# Minibinder design against a Poribacteria arsenate reductase

The binder covered a highly charged surface of arsenate reductase (glutaredoxin) from a Poribacteria bacterium, made up of several loops and the helices beside them. Arginines and a lysine lay along one part of it, and acidic side chains flanked a glycine along another.

Target sequence: MAKDWTLYHNPGCSKSRAAMAYLTDEGIDVDVVEYLDAPPTEGDIRNLLGKLGLAVRDIIRDGEDEYDEAGLGDETLSDGALIAAIVKQPILLQRPIIVRGDSAVIGRPTETIDDLR

Starting binder, 65 residues: MRAKIRRLILKYLKRYGVVASEEEIEEIIDEVEPQASGLNTSQLYDLIQDILMERYPEDYPRKMR

All structures and outcomes here were computed, and none was tested by experiment.

At the start, binder helix 1 met the target around Asp62, Gly63 and Asp68, helix 3 presented aspartates to the target's basic residues, and helix 4 reached target Ile106. Each step applied one or more swaps to the parent, the best design up to that point. Swaps always refer to binder positions.

Step 1. For the Leu8Ala/Tyr45Trp/Tyr60Phe/Arg62Trp variant, the interface was predicted to be far worse, and the starting design remained the parent. Binder Leu8 and Tyr45 had both rested against target Gly63, with Tyr45 also hydrogen bonding to target Asp62, while the other swapped residues had made little or no contact. The variant could not be placed reliably on the target. Shrinking one side chain and enlarging another over the same glycine may have spoiled the fit, but no swap was isolated.

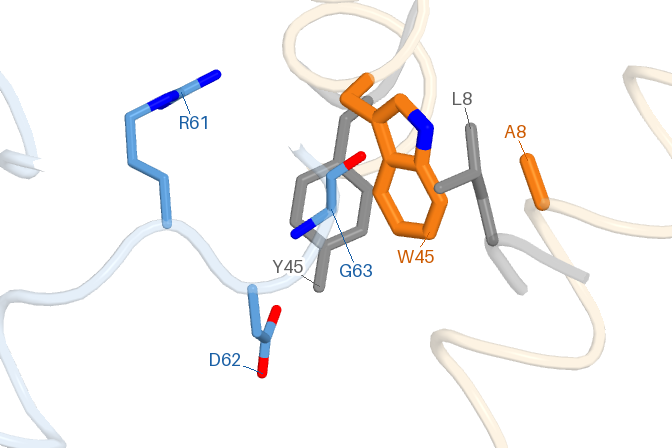
Tyr45Trp and Leu8Ala near target Arg61, Asp62 and Gly63, with old side chains gray, new ones orange and target residues blue. These views use one predicted model apiece and draw its polar contacts as dashes; the text goes by what most predictions agree on, which may be fewer bonds.

Step 2. With Gln49Glu installed, the design was predicted to be a superior binder, and it became the parent. The glutamine on helix 3 had only grazed target Arg61, Gln94 and Arg108, whereas the glutamate formed a salt bridge with Arg108. The swap kept the side chain's size and added a negative charge among arginines, which probably explained the gain.

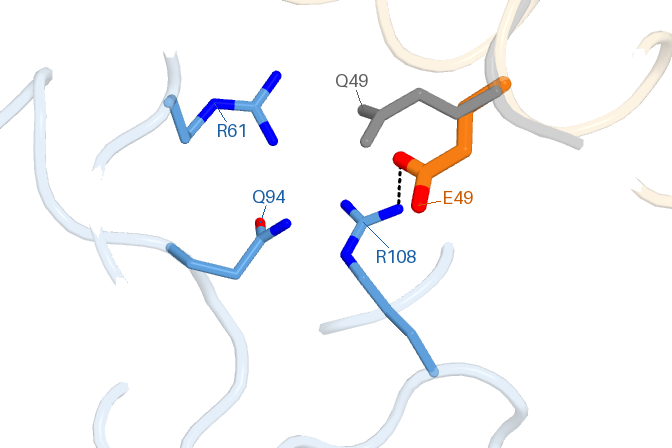
Gln49Glu beside target Arg61, Gln94 and Arg108.

Step 3. The predicted outcome of Arg15Tyr for engagement of the target was a large loss, and the swap was dropped. From helix 1, the arginine had hydrogen bonded to the backbone of target Arg57, Asp58 and Ile60 and formed a salt bridge with target Asp62. With tyrosine there, no dependable binding position emerged, suggesting that this parent relied on the arginine's contacts.

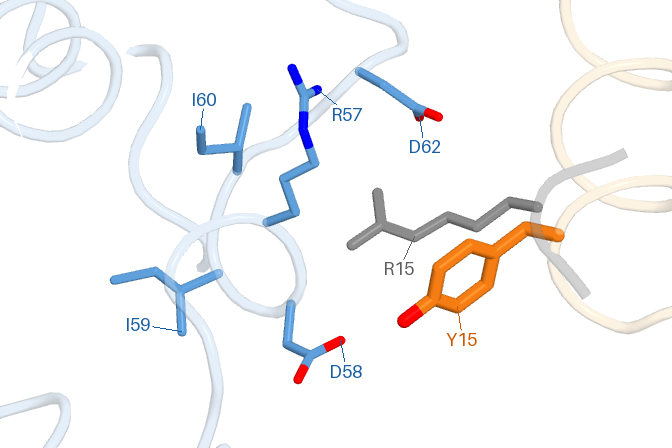
Arg15Tyr beside target Arg57, Asp58, Ile60 and Asp62.

Step 4. The Leu8Phe/Met64Pro variant was set against the parent, and its modelled binding was far inferior. Phe8 lay against target Gly63 as the leucine had, but Pro64 gave up the methionine's faint contact with target Ile106, and binder Arg7 lost its salt bridge to target Asp68. The proline may have disturbed helix 4, or the larger ring may have shifted helix 1. Neither swap was kept.

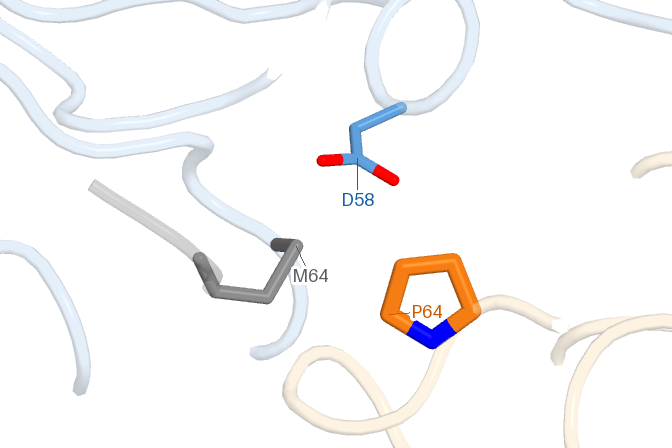
Met64Pro near target Asp58, with the old binder laid onto the new pose.

Step 5. When Arg7Lys/Met53Ile/Pro61Arg/Met64Leu was applied, binding was expected to strengthen, and the whole set was carried forward. Lys7 kept the salt bridge to target Asp68, Ile53 brushed target Arg108, and the binder's new Arg61 found no lasting partner. Leu64 settled against target Leu54 and Asp58, where the methionine had merely skimmed Ile106. On helix 3, Glu49 gained a salt bridge to target Arg61 and a hydrogen bond to target Gln94, and Asp50 paired with target Arg108. The binder appeared better seated overall, though no single swap could be credited.

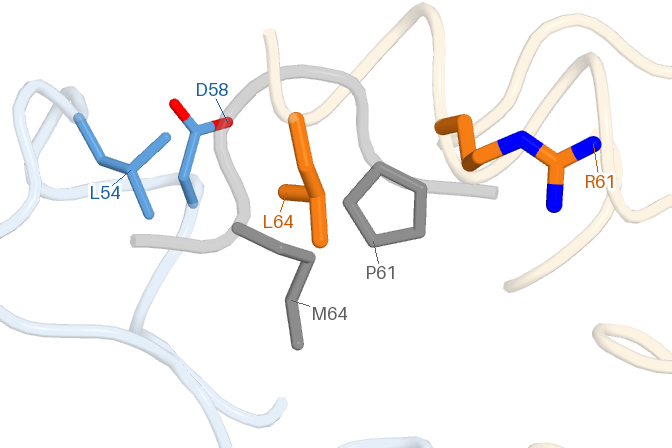
Met64Leu and Pro61Arg with target Leu54 and Asp58, the old binder laid onto the new pose.

Step 6. According to the model, Tyr60Val likely diminished binding, so the tyrosine stayed. On helix 4, Tyr60 had lain against target Arg108 and hydrogen bonded to its backbone. Valine, short and without a hydroxyl, made no steady contact, so the position seemed to need the tyrosine's reach.

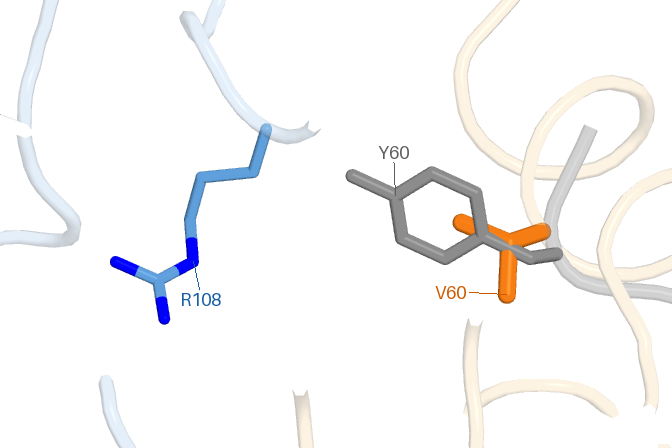
Tyr60Val beside target Arg108.

Step 7. For the Tyr45His/Asp46Asn/Glu49Asp/Lys63Val variant, the computed interface was much poorer, and the parent was retained. Binder Asp46 had formed salt bridges with target Arg61, Arg95 and Arg108, and Glu49 with Arg61 and Arg108. The swaps neutralized the first and shortened the second, while also replacing the ring over target Gly63 and removing the lysine paired with target Asp58. No convincing complex was obtained. Weaker charge pairing was a plausible cause, although the swaps could not be separated.

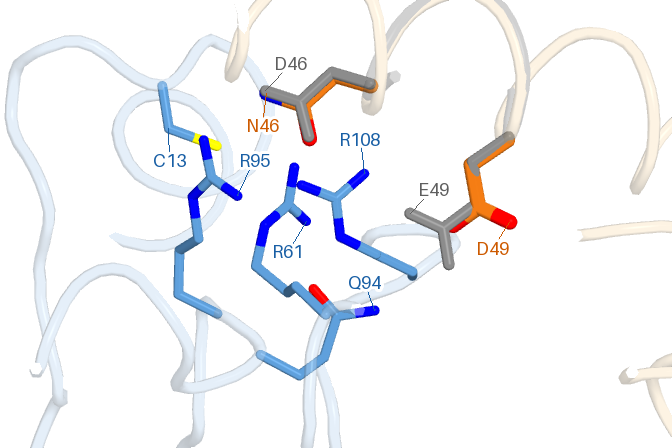
Asp46Asn and Glu49Asp near target Arg61, Gln94, Arg95 and Arg108, with the variant laid onto the earlier design's pose.

Step 8. With Tyr45Phe/Pro57Tyr installed, the design was expected to bind better, and it took over as parent. Phe45 gave up the hydrogen bond to target Asp62 but packed against target Arg61 as well as Gly63. On helix 4, Tyr57 met target Pro109, where the binder's proline had made no regular contact. Aromatic rings pack well on proline and on the flat backbone at a glycine, so either swap could have helped.

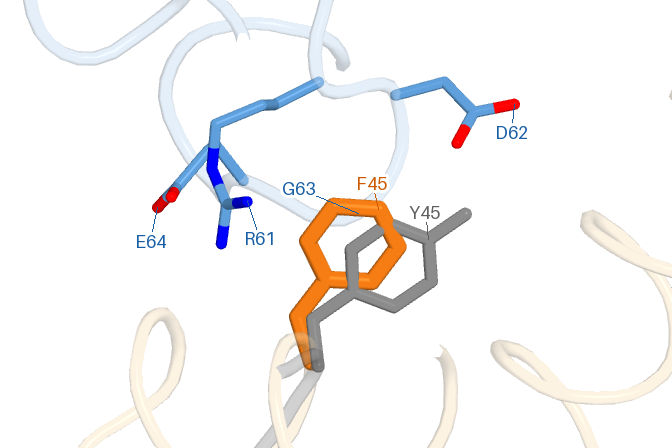
Tyr45Phe beside target Arg61, Asp62, Gly63 and Glu64.

Step 9. The outcome of Arg15Leu was a large predicted loss, and it was discarded. The arginine had hydrogen bonded to the backbone of target Asp58 and Ile60 and paired with target Asp62. Leucine only grazed target Arg57 and Asp62, and binder Leu64 lost its contact with target Asp58. A side chain unable to donate hydrogen bonds seemed poorly suited to these exposed backbone oxygens.

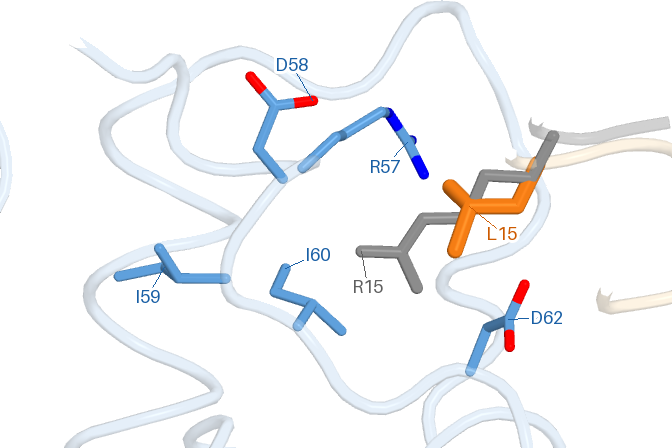
Arg15Leu beside target Arg57, Asp58, Ile60 and Asp62.

Step 10. The Phe45Leu/Asp46Glu variant was compared with the parent and predicted to bind far less well, so it was set aside. The model could not settle on a bound arrangement. Leucine removed the flat ring that had covered target Arg61 and Gly63, and glutamate lengthened the acid held among target Arg61, Arg95 and Arg108. Charge was conserved, which pointed to shape at one or both positions.

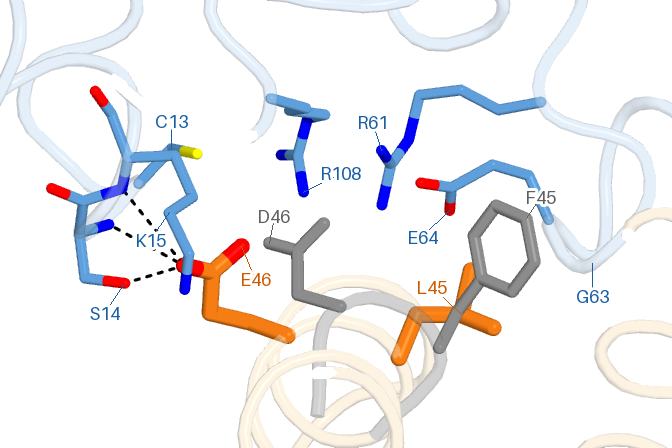
Asp46Glu and Phe45Leu near target Lys15, Arg61, Gly63 and Arg108.

Step 11. When Lys7Tyr was applied, predicted binding persisted essentially unchanged, and the parent kept its lysine. The salt bridge from helix 1 to target Asp68 became a hydrogen bond, and binder Lys11 gained packing against target Asp62. A neutral donor apparently served Asp68 about as well as a positive charge.

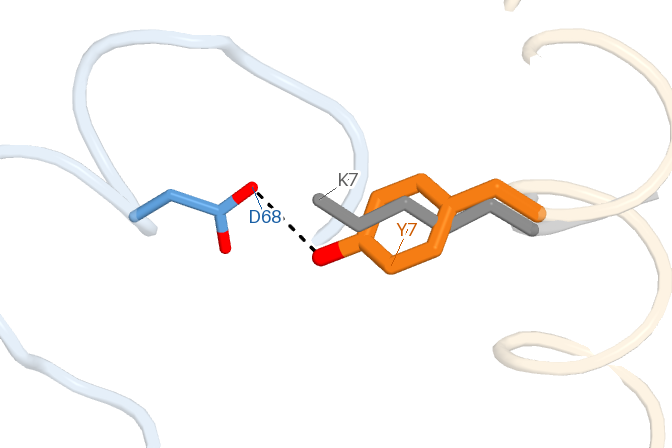
Lys7Tyr beside target Asp68.

Step 12. From what the model showed, Tyr57Trp/Leu64Phe likely had little effect on binding, and neither swap was adopted. Trp57 rested on target Pro109 as the tyrosine had. Phe64 still touched target Leu54 but no longer Asp58, and binder Glu49 lost its salt bridge to target Arg61. Together, the larger side chains were accommodated without evident benefit.

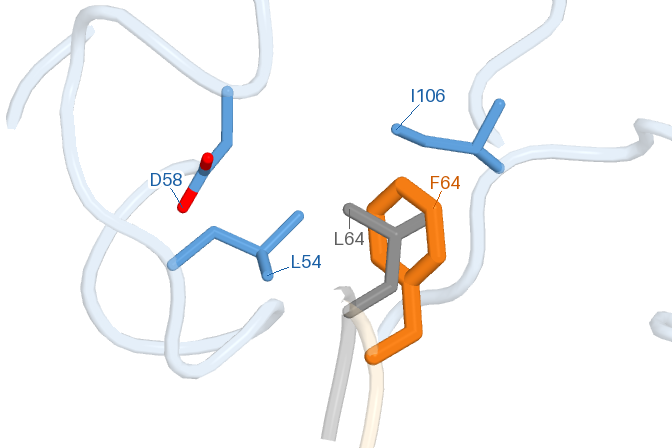
Leu64Phe near target Leu54, Asp58 and Ile106.

Step 13. For the Arg15Lys variant, the interface was predicted to be about as good as the parent's, and the arginine stayed. The lysine hydrogen bonded to the backbone of target Arg57 and Ile60 but made no salt bridge to target Asp62. Binder Glu49 also lost its pairing with target Arg61, and Tyr60 its packing on target Arg108. These losses cost surprisingly little, suggesting that the Asp62 salt bridge was dispensable in this parent.

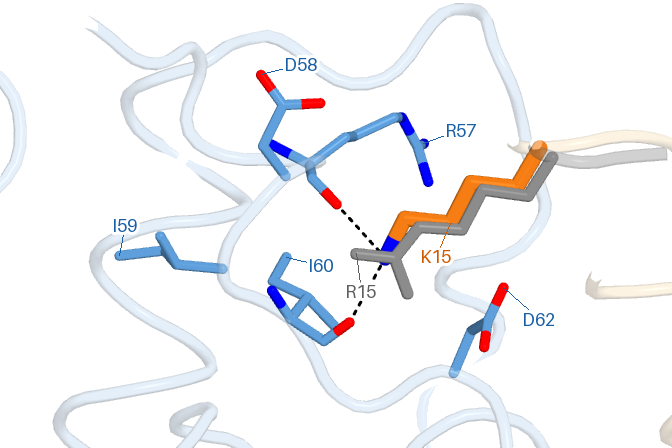
Arg15Lys beside target Arg57, Asp58, Ile60 and Asp62.

Step 14. With Arg15Gln/Asp46Glu/Tyr60His/Leu64His installed, the design was computed to be a far inferior binder and was not kept. Gln15 still hydrogen bonded to the target backbone, but Glu46 left the arginines for target Cys13 and Ser14. His60 barely reached target Arg108 and Pro109, and His64 left target Leu54 and Asp58. Along helix 3, Ser42, Glu49 and Asp50 lost links to target Arg61, Gln94 and Arg108, respectively. New contacts around target Ser14 and Lys15 suggested that the helix had shifted, perhaps because of the longer acid, though that swap was not isolated.

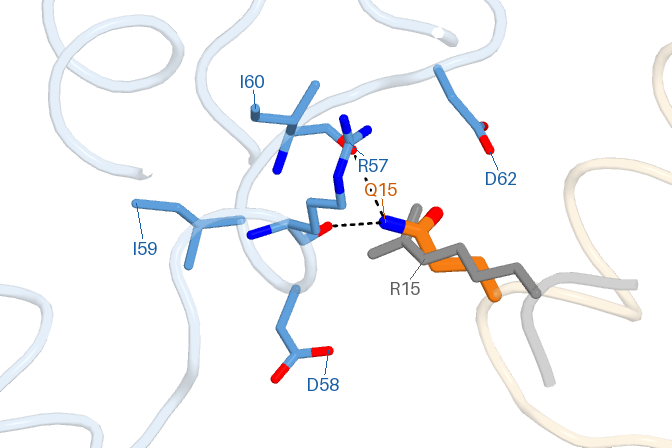
Arg15Gln beside target Arg57, Asp58, Ile60 and Asp62.

Step 15. The predicted outcome of Arg15Tyr, now on the parent from step 8, was an improvement, and it was carried forward. The ring packed against target Arg57 and Asp58, and the tyrosine hydrogen bonded to both the backbone and side chain of Asp58. This apparently outweighed losing the salt bridge to target Asp62 and binder Thr41's hydrogen bond to target Asp65. The same swap had fared very badly in step 3. The swaps from steps 5 and 8 may have secured the binder enough for it to give up the arginine.

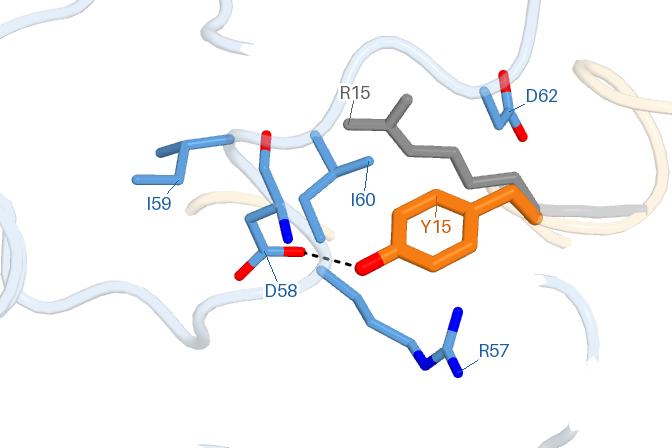
Arg15Tyr with target Arg57, Asp58, Ile60 and Asp62.

Step 16. The Phe45Tyr/Ile53Asp variant was set against the new parent, and its modelled binding was much worse, with no reliable placement on the target. Both swaps were dropped. Phe45 had covered target Arg61 and Gly63, while Ile53 had only skimmed target Arg108 and Pro109. Earlier parents had tolerated Tyr45, so suspicion fell on the aspartate, despite the nearby arginine. The contacts did not explain the size of the loss.

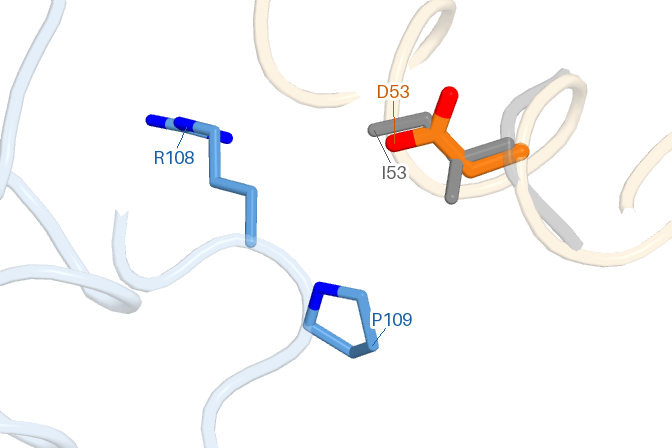
Ile53Asp near target Arg108 and Pro109, with the variant laid onto the earlier design's pose.

Step 17. When Phe45Pro/Asp46Glu/Asp50Glu/Ile53Leu was applied, binding was expected to weaken greatly, and the parent stood. No credible complex was found. All the swaps lay on helix 3, where proline removed the ring over target Gly63 and could have distorted the backbone. The glutamates lengthened both the acid among the target's arginines and the one paired with target Lys15 and Arg108, while the leucine altered a marginal contact. Their separate effects remained unknown.

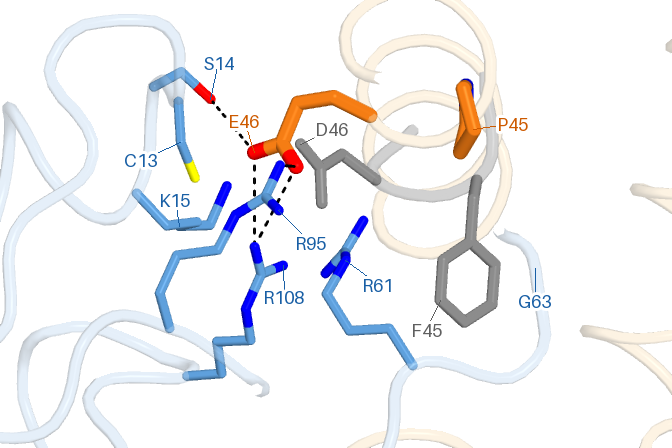
Asp46Glu and Phe45Pro near target Lys15, Arg61, Gly63, Arg95 and Arg108.

The best design overall came from step 15 and carried Arg7Lys/Arg15Tyr/Tyr45Phe/Gln49Glu/Met53Ile/Pro57Tyr/Pro61Arg/Met64Leu. Its interface was modelled with confidence and predicted to be far better than that of the starting binder.

Final sequence: MRAKIRKLILKYLKYYGVVASEEEIEEIIDEVEPQASGLNTSQLFDLIEDILIERYYEDYRRKLR

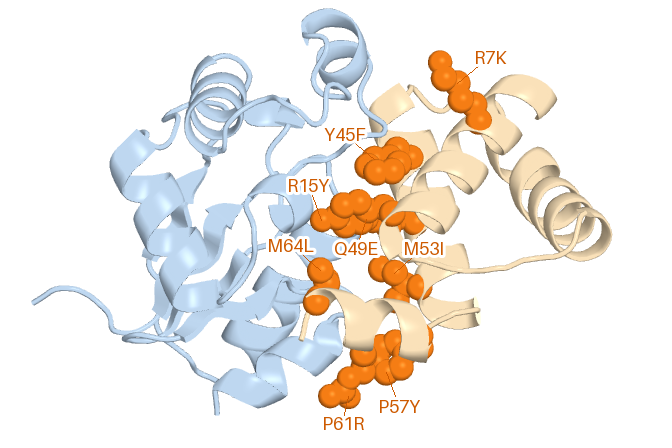
The final complex, with the target pale blue, the binder pale orange and side chains that differ from the start as orange spheres.

The predictions favored an acidic face on binder helix 3, with Asp46, Glu49 and Asp50 meeting target Lys15, Arg61, Arg95 and Arg108. Beside it, they favored Phe45 and Leu8 over target Gly63, with Ser42 hydrogen bonding to target Arg61 and Glu64. On helix 1, Lys11 and a hydrogen bond donor at position 7 served target Asp68. Position 15 did best with a long donor directed at the backbone around target Asp58: arginine or lysine served, and tyrosine did better only after the rest of the interface had changed. Helix 4 contributed packing, through an aromatic at 57 on target Pro109, Tyr60 on target Arg108 and a hydrophobic side chain at 64 on target Leu54.

The clearest swaps to avoid were leucine at binder position 15 and valine at 60. The predictions also disfavored every variant that replaced Asp46, put anything but phenylalanine or tyrosine at 45, introduced a proline or placed an acid at 53, although those changes were only ever tried alongside others.